The site on this Sulfuricaulis acetyltransferase asks a nanobody to cover two kinds of chemistry at once: helical surfaces where small alanines and a cysteine lie among glutamates and an arginine, and an adjoining loop bearing leucine and cysteine. All structures and binding effects here are model predictions, not experimental findings.

Target sequence: MNQRESQRRLAEAVRDACGKAAQEAYENAGISGLCEEGRWECAISAIRALDLEAVINAMPDDSQENKDAK

Starting nanobody: QVQLVESGGGVVQPGRSLRLSCAASGSTFRVLVGGWYRQAPGKQRELVASIGIADDYTNYADSVKGRFTISRDNSKNTMYLQMNSLKPEDTAVYYCYAFSASGGSGGGSKYKTYWGQGTQVTVSS

Numbering is sequential along each chain, not by an antibody scheme. Residues belong to the binder unless labelled as the target's.

At the start, L32 and V33 of CDR1 rest on the target helix running from E41 to A49. In CDR3, F99 and Y111 cover the region around target A25, and T113 hydrogen-bonds to target S32. Framework Y37 and W115 join Y97 around target L34. This design is the current lead until a trial improves on it.

Trial 1. Applied to the current lead, K112Y is predicted to disfavor binding. The CDR3 lysine only grazes target N28, and with tyrosine the complex cannot be modelled reliably. So slight a contact does not explain the loss, and K112 stays.

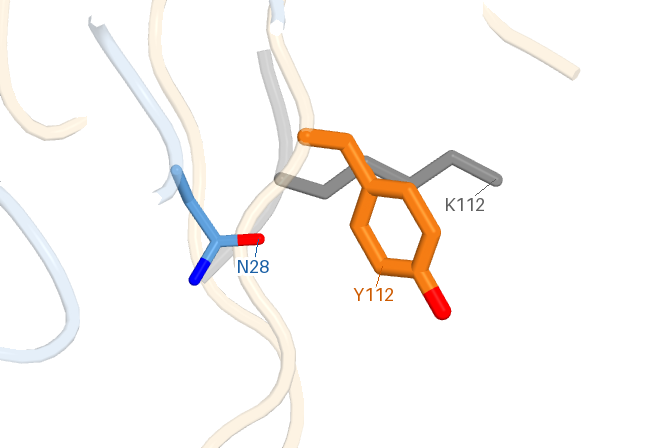
K112Y near target N28, with the old side chain gray, the new one orange and target residues blue. The close-ups each come from a single predicted structure, whose polar contacts are dashed; the text counts only contacts that most of the models share.

Trial 2. With T113G introduced, predicted affinity rises. Threonine lies against target S32 and hydrogen-bonds to it, whereas glycine makes a hydrogen bond through its backbone, and F99 gains contact with target N28. Removing the side chain may let CDR3 settle differently against this helix. T113G enters the current lead.

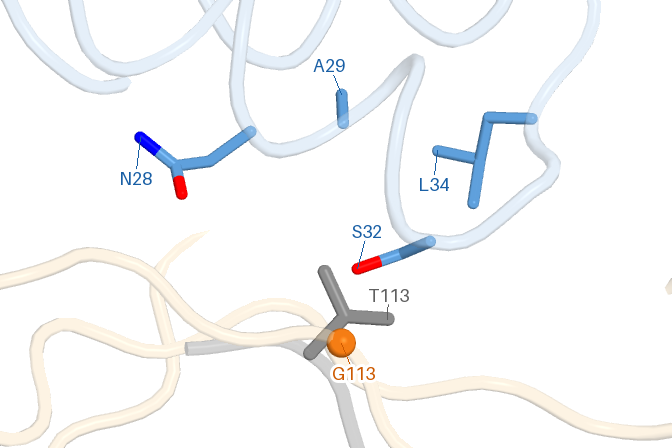
T113G with target N28, A29, S32 and L34.

Trial 3. Carrying F99Y, the binder is predicted to bind far worse than the current lead. The CDR3 phenylalanine sits against target A25, N28, A29 and C42, while the tyrosine variant yields no dependable complex. In these surroundings, the mostly nonpolar patch may have trouble accommodating a hydroxyl. F99 stays.

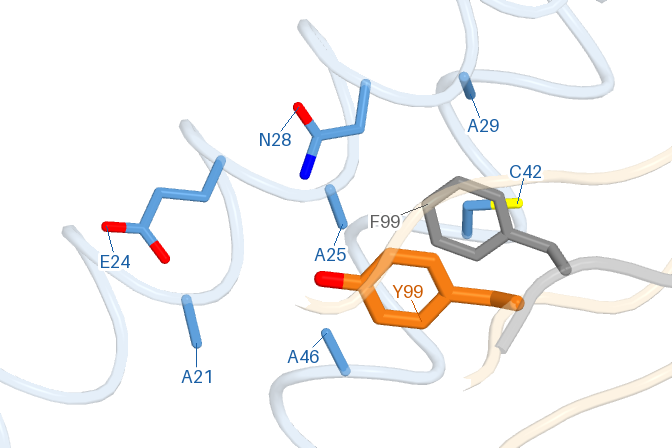
F99Y with target residues including A25, N28, A29 and C42.

Trial 4. What V33M+Y97I+K112H does to predicted binding is reduce it. Methionine extends position 33's contact from target C42 to G38 and E41, and W115 picks up target G33. I97 still meets target L34, and H112, like the lysine, only brushes target S32. The broader contact leaves the loss unexplained, and the set is dropped.

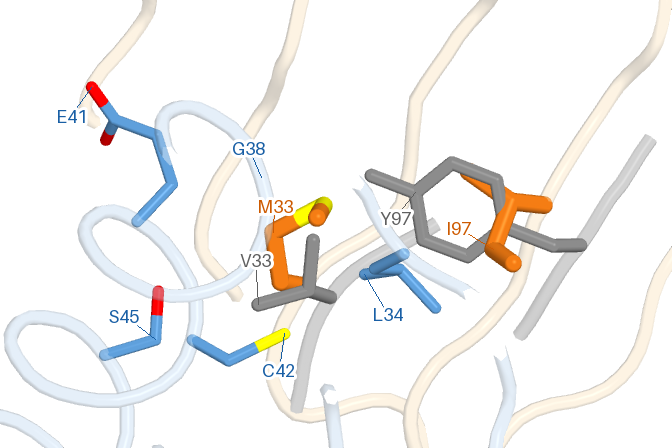
V33M and Y97I with target L34, G38, E41, C42 and S45.

Trial 5. If F99H+S100Y+G113V is introduced, the predicted result is severe impairment. The lead has F99 on the patch around target A25, S100 making no lasting contact, and G113 bonded to target S32. The variant has no reliable placement. A more polar ring at 99 is a plausible cause, though none of these CDR3 replacements is isolated and none is kept.

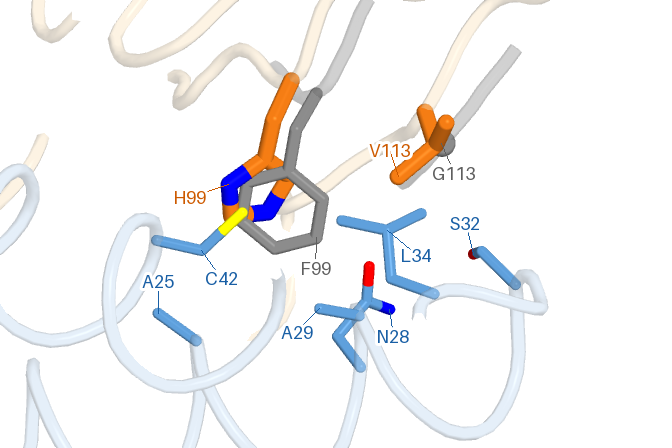
F99H and G113V with target A25, N28, A29, S32, L34 and C42.

Trial 6. Applied to the current lead, R30E+F99Y+Y111M is binding-neutral in the model. Y99 now finds a place against target A25, N28 and C42, hydrogen-bonding to N28. M111 gives up the tyrosine's contacts with target E24, A25 and A46 but bonds to N28 through its backbone. E30 loses arginine's faint touch on target A49. V33, Y37 and S50 gain contacts, while the G113 hydrogen bond disappears.

The cost of F99Y therefore depends on context, perhaps because a slimmer residue at 111 leaves room for the hydroxyl. The current lead is unchanged.

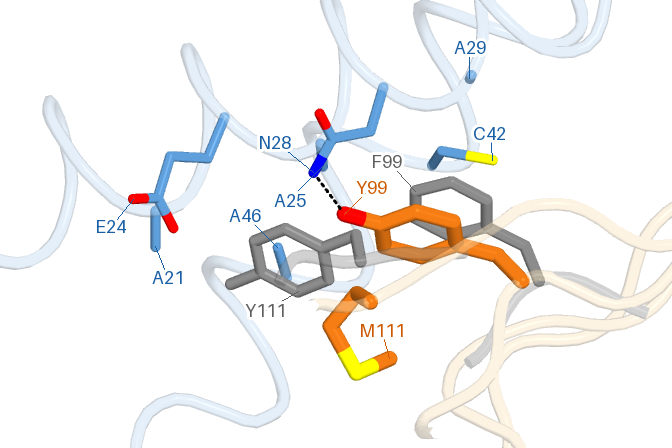
F99Y and Y111M with target residues including E24, A25, N28, C42 and A46.

Trial 7. With V33L+A54L introduced, computed affinity rises. Where valine reaches only target C42, L33 also lies along target E41 and S45. In CDR2, alanine's glancing contact with target R48 gives way to leucine resting on target A49, which L32 also contacts. Y97 gains a hydrogen bond to target S32 as G113 loses its own, F99 leaves target N28, and Y37 shifts from target C35 to G38.

The longer nonpolar side chains probably cover this helix more fully, though their shares cannot be separated. Both are carried forward.

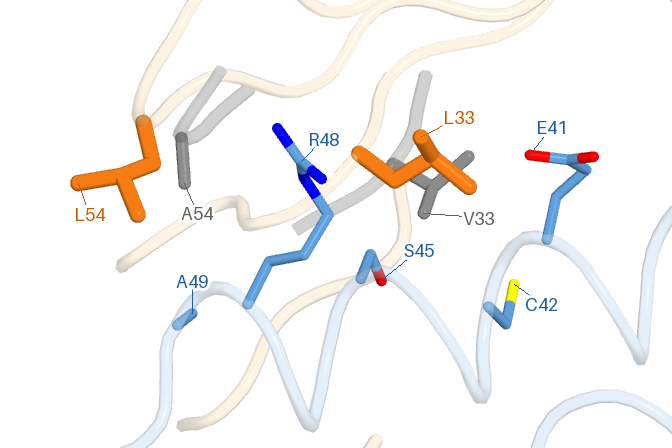
V33L and A54L with target E41, C42, S45, R48 and A49.

Trial 8. Carrying S50N+L54F+Y111W, the binder is expected to bind far worse than the current lead. N50 trades a faint contact with target E41 for one with G38, and F54 spans target R48 and A49. W111 keeps target A25 and A46 but loses E24 and N28. L32 and L33 lose side-chain contacts with target A49 and S45 respectively, although new backbone hydrogen bonds appear. The extra bulk may shift the binder out of register, and the set is dropped.

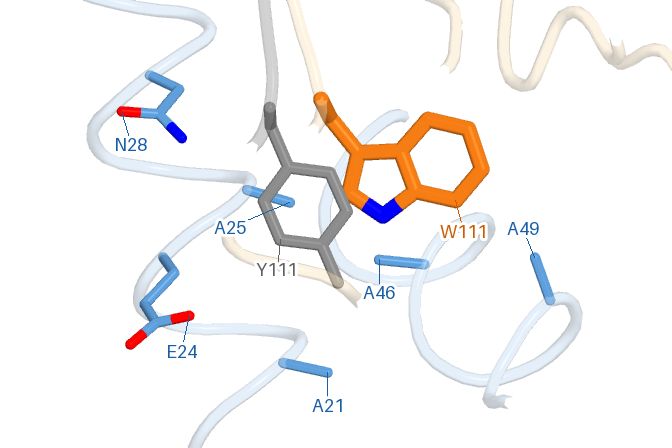
Y111W with target A21, E24, A25, N28, A46 and A49.

Trial 9. What S50N+Y97G+Y111F does to predicted binding is reduce it sharply. Glycine removes the ring that lies on target L34 and hydrogen-bonds to target S32, while phenylalanine strips the hydroxyl from a ring beside target E24 and N28. No trustworthy complex emerges. S50N, near target E41, is shared with the previous trial, but any of these replacements could be responsible. None is kept.

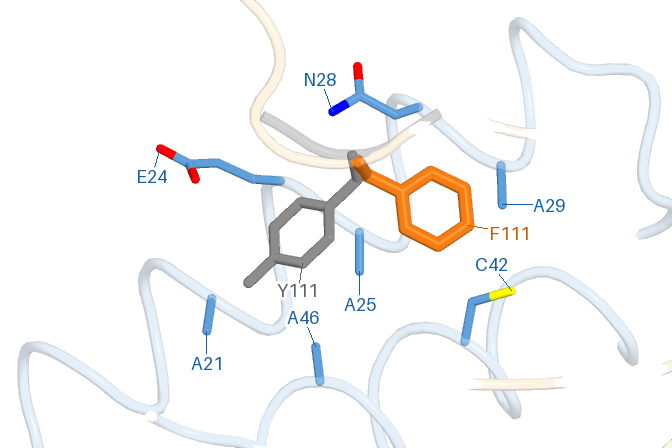
Y111F with target residues including E24, A25, N28 and A46.

Trial 10. If I53V+K112Y+G113V is introduced, the prediction is improved binding. G113 by now only skims target S32, whereas valine fits against both target S32 and L34. Positions 53 and 112 make no sustained contact before or after. Y37 returns from target G38 to C35, hydrogen-bonding to its backbone, and S50 bonds to target E41. L33 lets go of target S45, and Y57 of target R48.

Valine has roughly threonine's shape without the hydroxyl, which may suit the neighboring target leucine, but its effect is not isolated. All three join the current lead, although K112Y and G113V each appeared in an earlier losing trial.

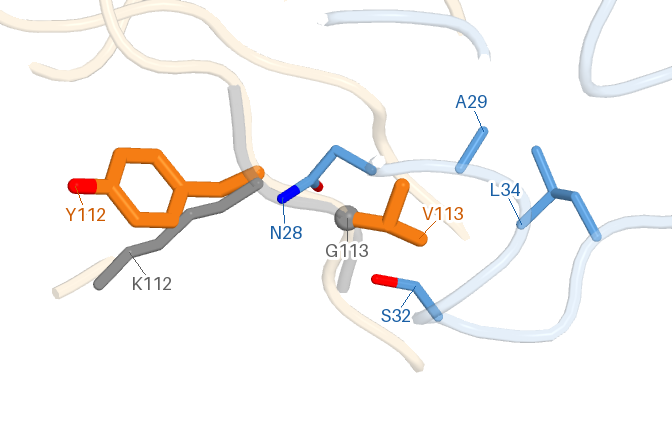
G113V and K112Y with target N28, A29, S32 and L34.

Trial 11. Applied to the current lead, G52S+G103R disfavors binding in the model. Neither glycine holds the target, and R103 in CDR3 also stays free. In CDR2, S52 just reaches target R48 and L54 gains contact with it, but Y57 loses both its hydrogen bond and its nonpolar contact with target E41. That looks like a poor exchange, and the pair is dropped.

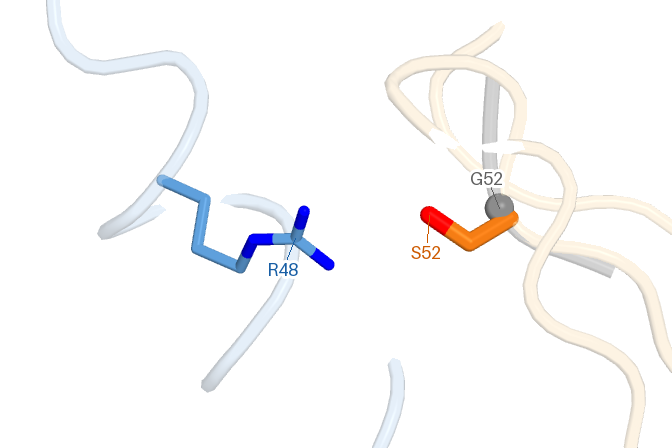
G52S beside target R48.

Trial 12. With R30K+G52S+S109N introduced, predicted affinity falls. K30 loses the faint contact with target A49, and position 109 still only brushes target E24. S52 edges toward target S45 and R48. Again L54 gains target R48 while Y57 releases target E41. The repetition suggests that a side chain at 52 rearranges CDR2, so the current lead stands.

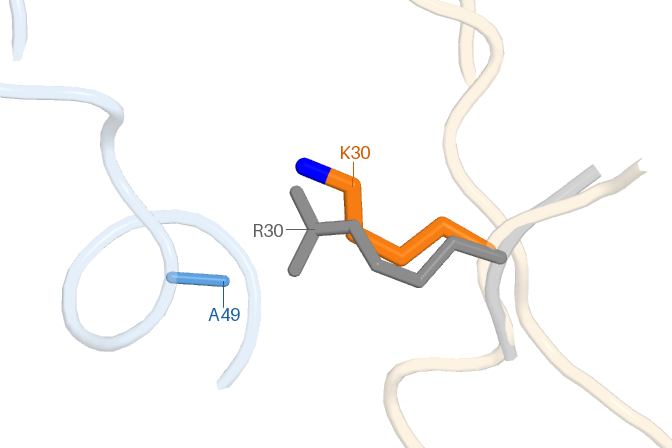
R30K near target A49.

Trial 13. Carrying G103R+S109N, the binder is predicted to bind like the current lead. R103 forms a salt bridge with target D51 where glycine offers nothing, and N109 grazes target E24 as serine does. A peripheral ion pair may gain little over hydration. Neither is kept, but this neutral result strengthens the suspicion that G52S caused the preceding losses.

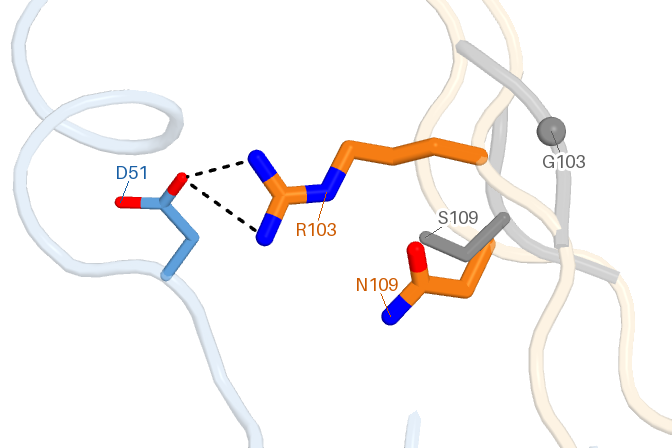
G103R and S109N with target D51.

Trial 14. What T28S+V31L does to computed binding is essentially nothing. Neither CDR1 position engages the target before or after, which probably explains the indifference. The pair is not retained.

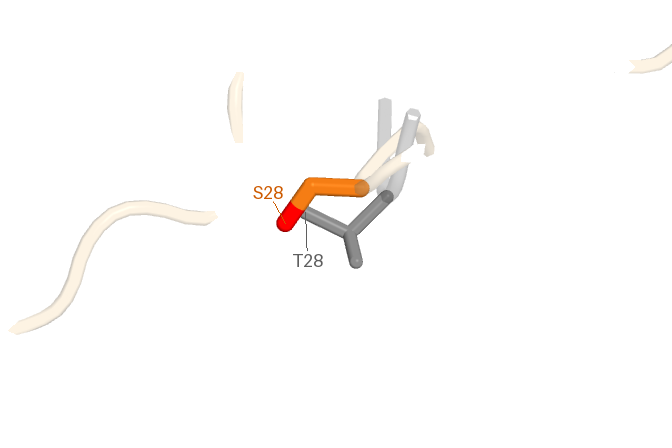
T28S, with no target residue close enough to draw.

Trial 15. If R30K+S105P+S109N is introduced, the model expects no appreciable change. Positions 30 and 109 keep their light touches on target A49 and E24, and proline at 105 in CDR3 loses serine's marginal contact with target A54. Little seems to depend on these edge positions, and the current lead stays.

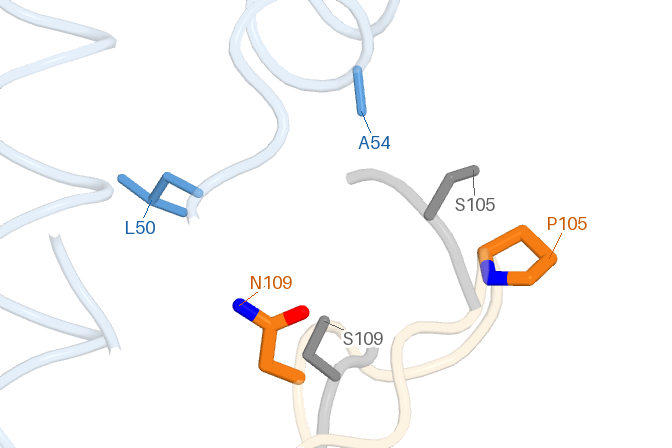
S109N and S105P with target L50 and A54.

Trial 16. Applied to the current lead, R30K+A101V+G103R is predicted to be binding-neutral. K30 drifts off target A49, and position 101 in CDR3 remains unengaged. R103 again pairs with target D51 without evident benefit, so the set is not adopted.

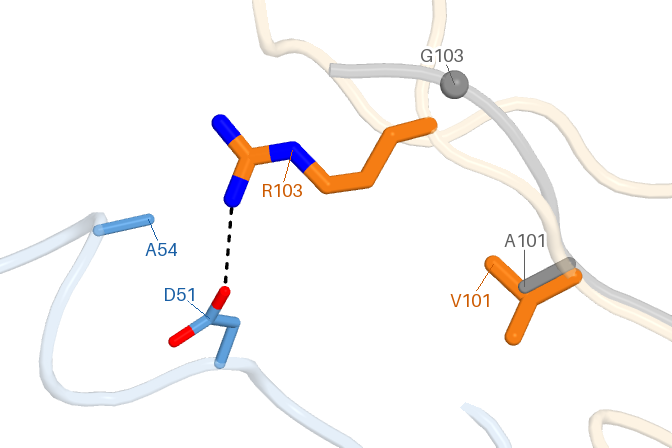
G103R and A101V with target D51 and A54.

The best design is the lead from trial 10, which differs from the start by V33L+I53V+A54L+K112Y+T113V. It is predicted to bind far better than the starting nanobody, and its interface is modelled with confidence.

Final nanobody: QVQLVESGGGVVQPGRSLRLSCAASGSTFRVLLGGWYRQAPGKQRELVASIGVLDDYTNYADSVKGRFTISRDNSKNTMYLQMNSLKPEDTAVYYCYAFSASGGSGGGSKYYVYWGQGTQVTVSS

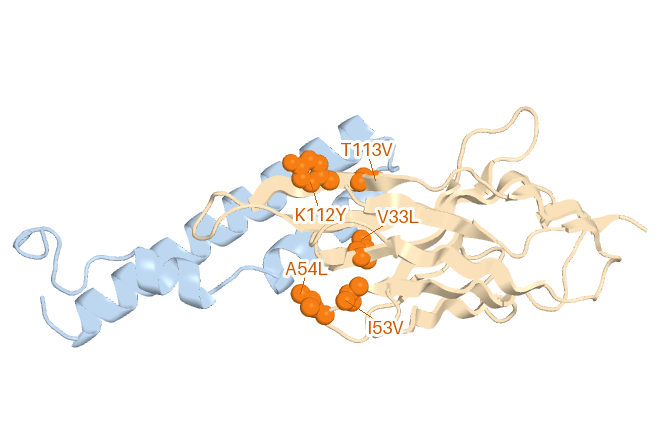
The final complex, with the target pale blue, the binder pale orange and side chains that differ from the start as orange spheres.

For this target, the predictions favor leucines at 32, 33 and 54 along the target helix bearing C42 and A49, and F99 with Y111 over the small residues around target A25. They favor enclosing target L34 with Y37, Y97, W115 and a compact nonpolar valine at 113, with L47 beside target C35. The charged target residues take polar partners: S50, Y57 and N59 hydrogen-bond to target E41, N59 also to target E37, and D55 pairs with target R48.

The predictions argue against a more polar ring at 99 while Y111 is present, and against serine in place of G52. Asparagine at 50, shrinking Y97 and larger rings at 54 or 111 also warrant caution, though each is seen only in combination. The replacements tried at 28, 30, 31, 101, 103, 105 and 109 bring no predicted gain, even when they add a salt bridge.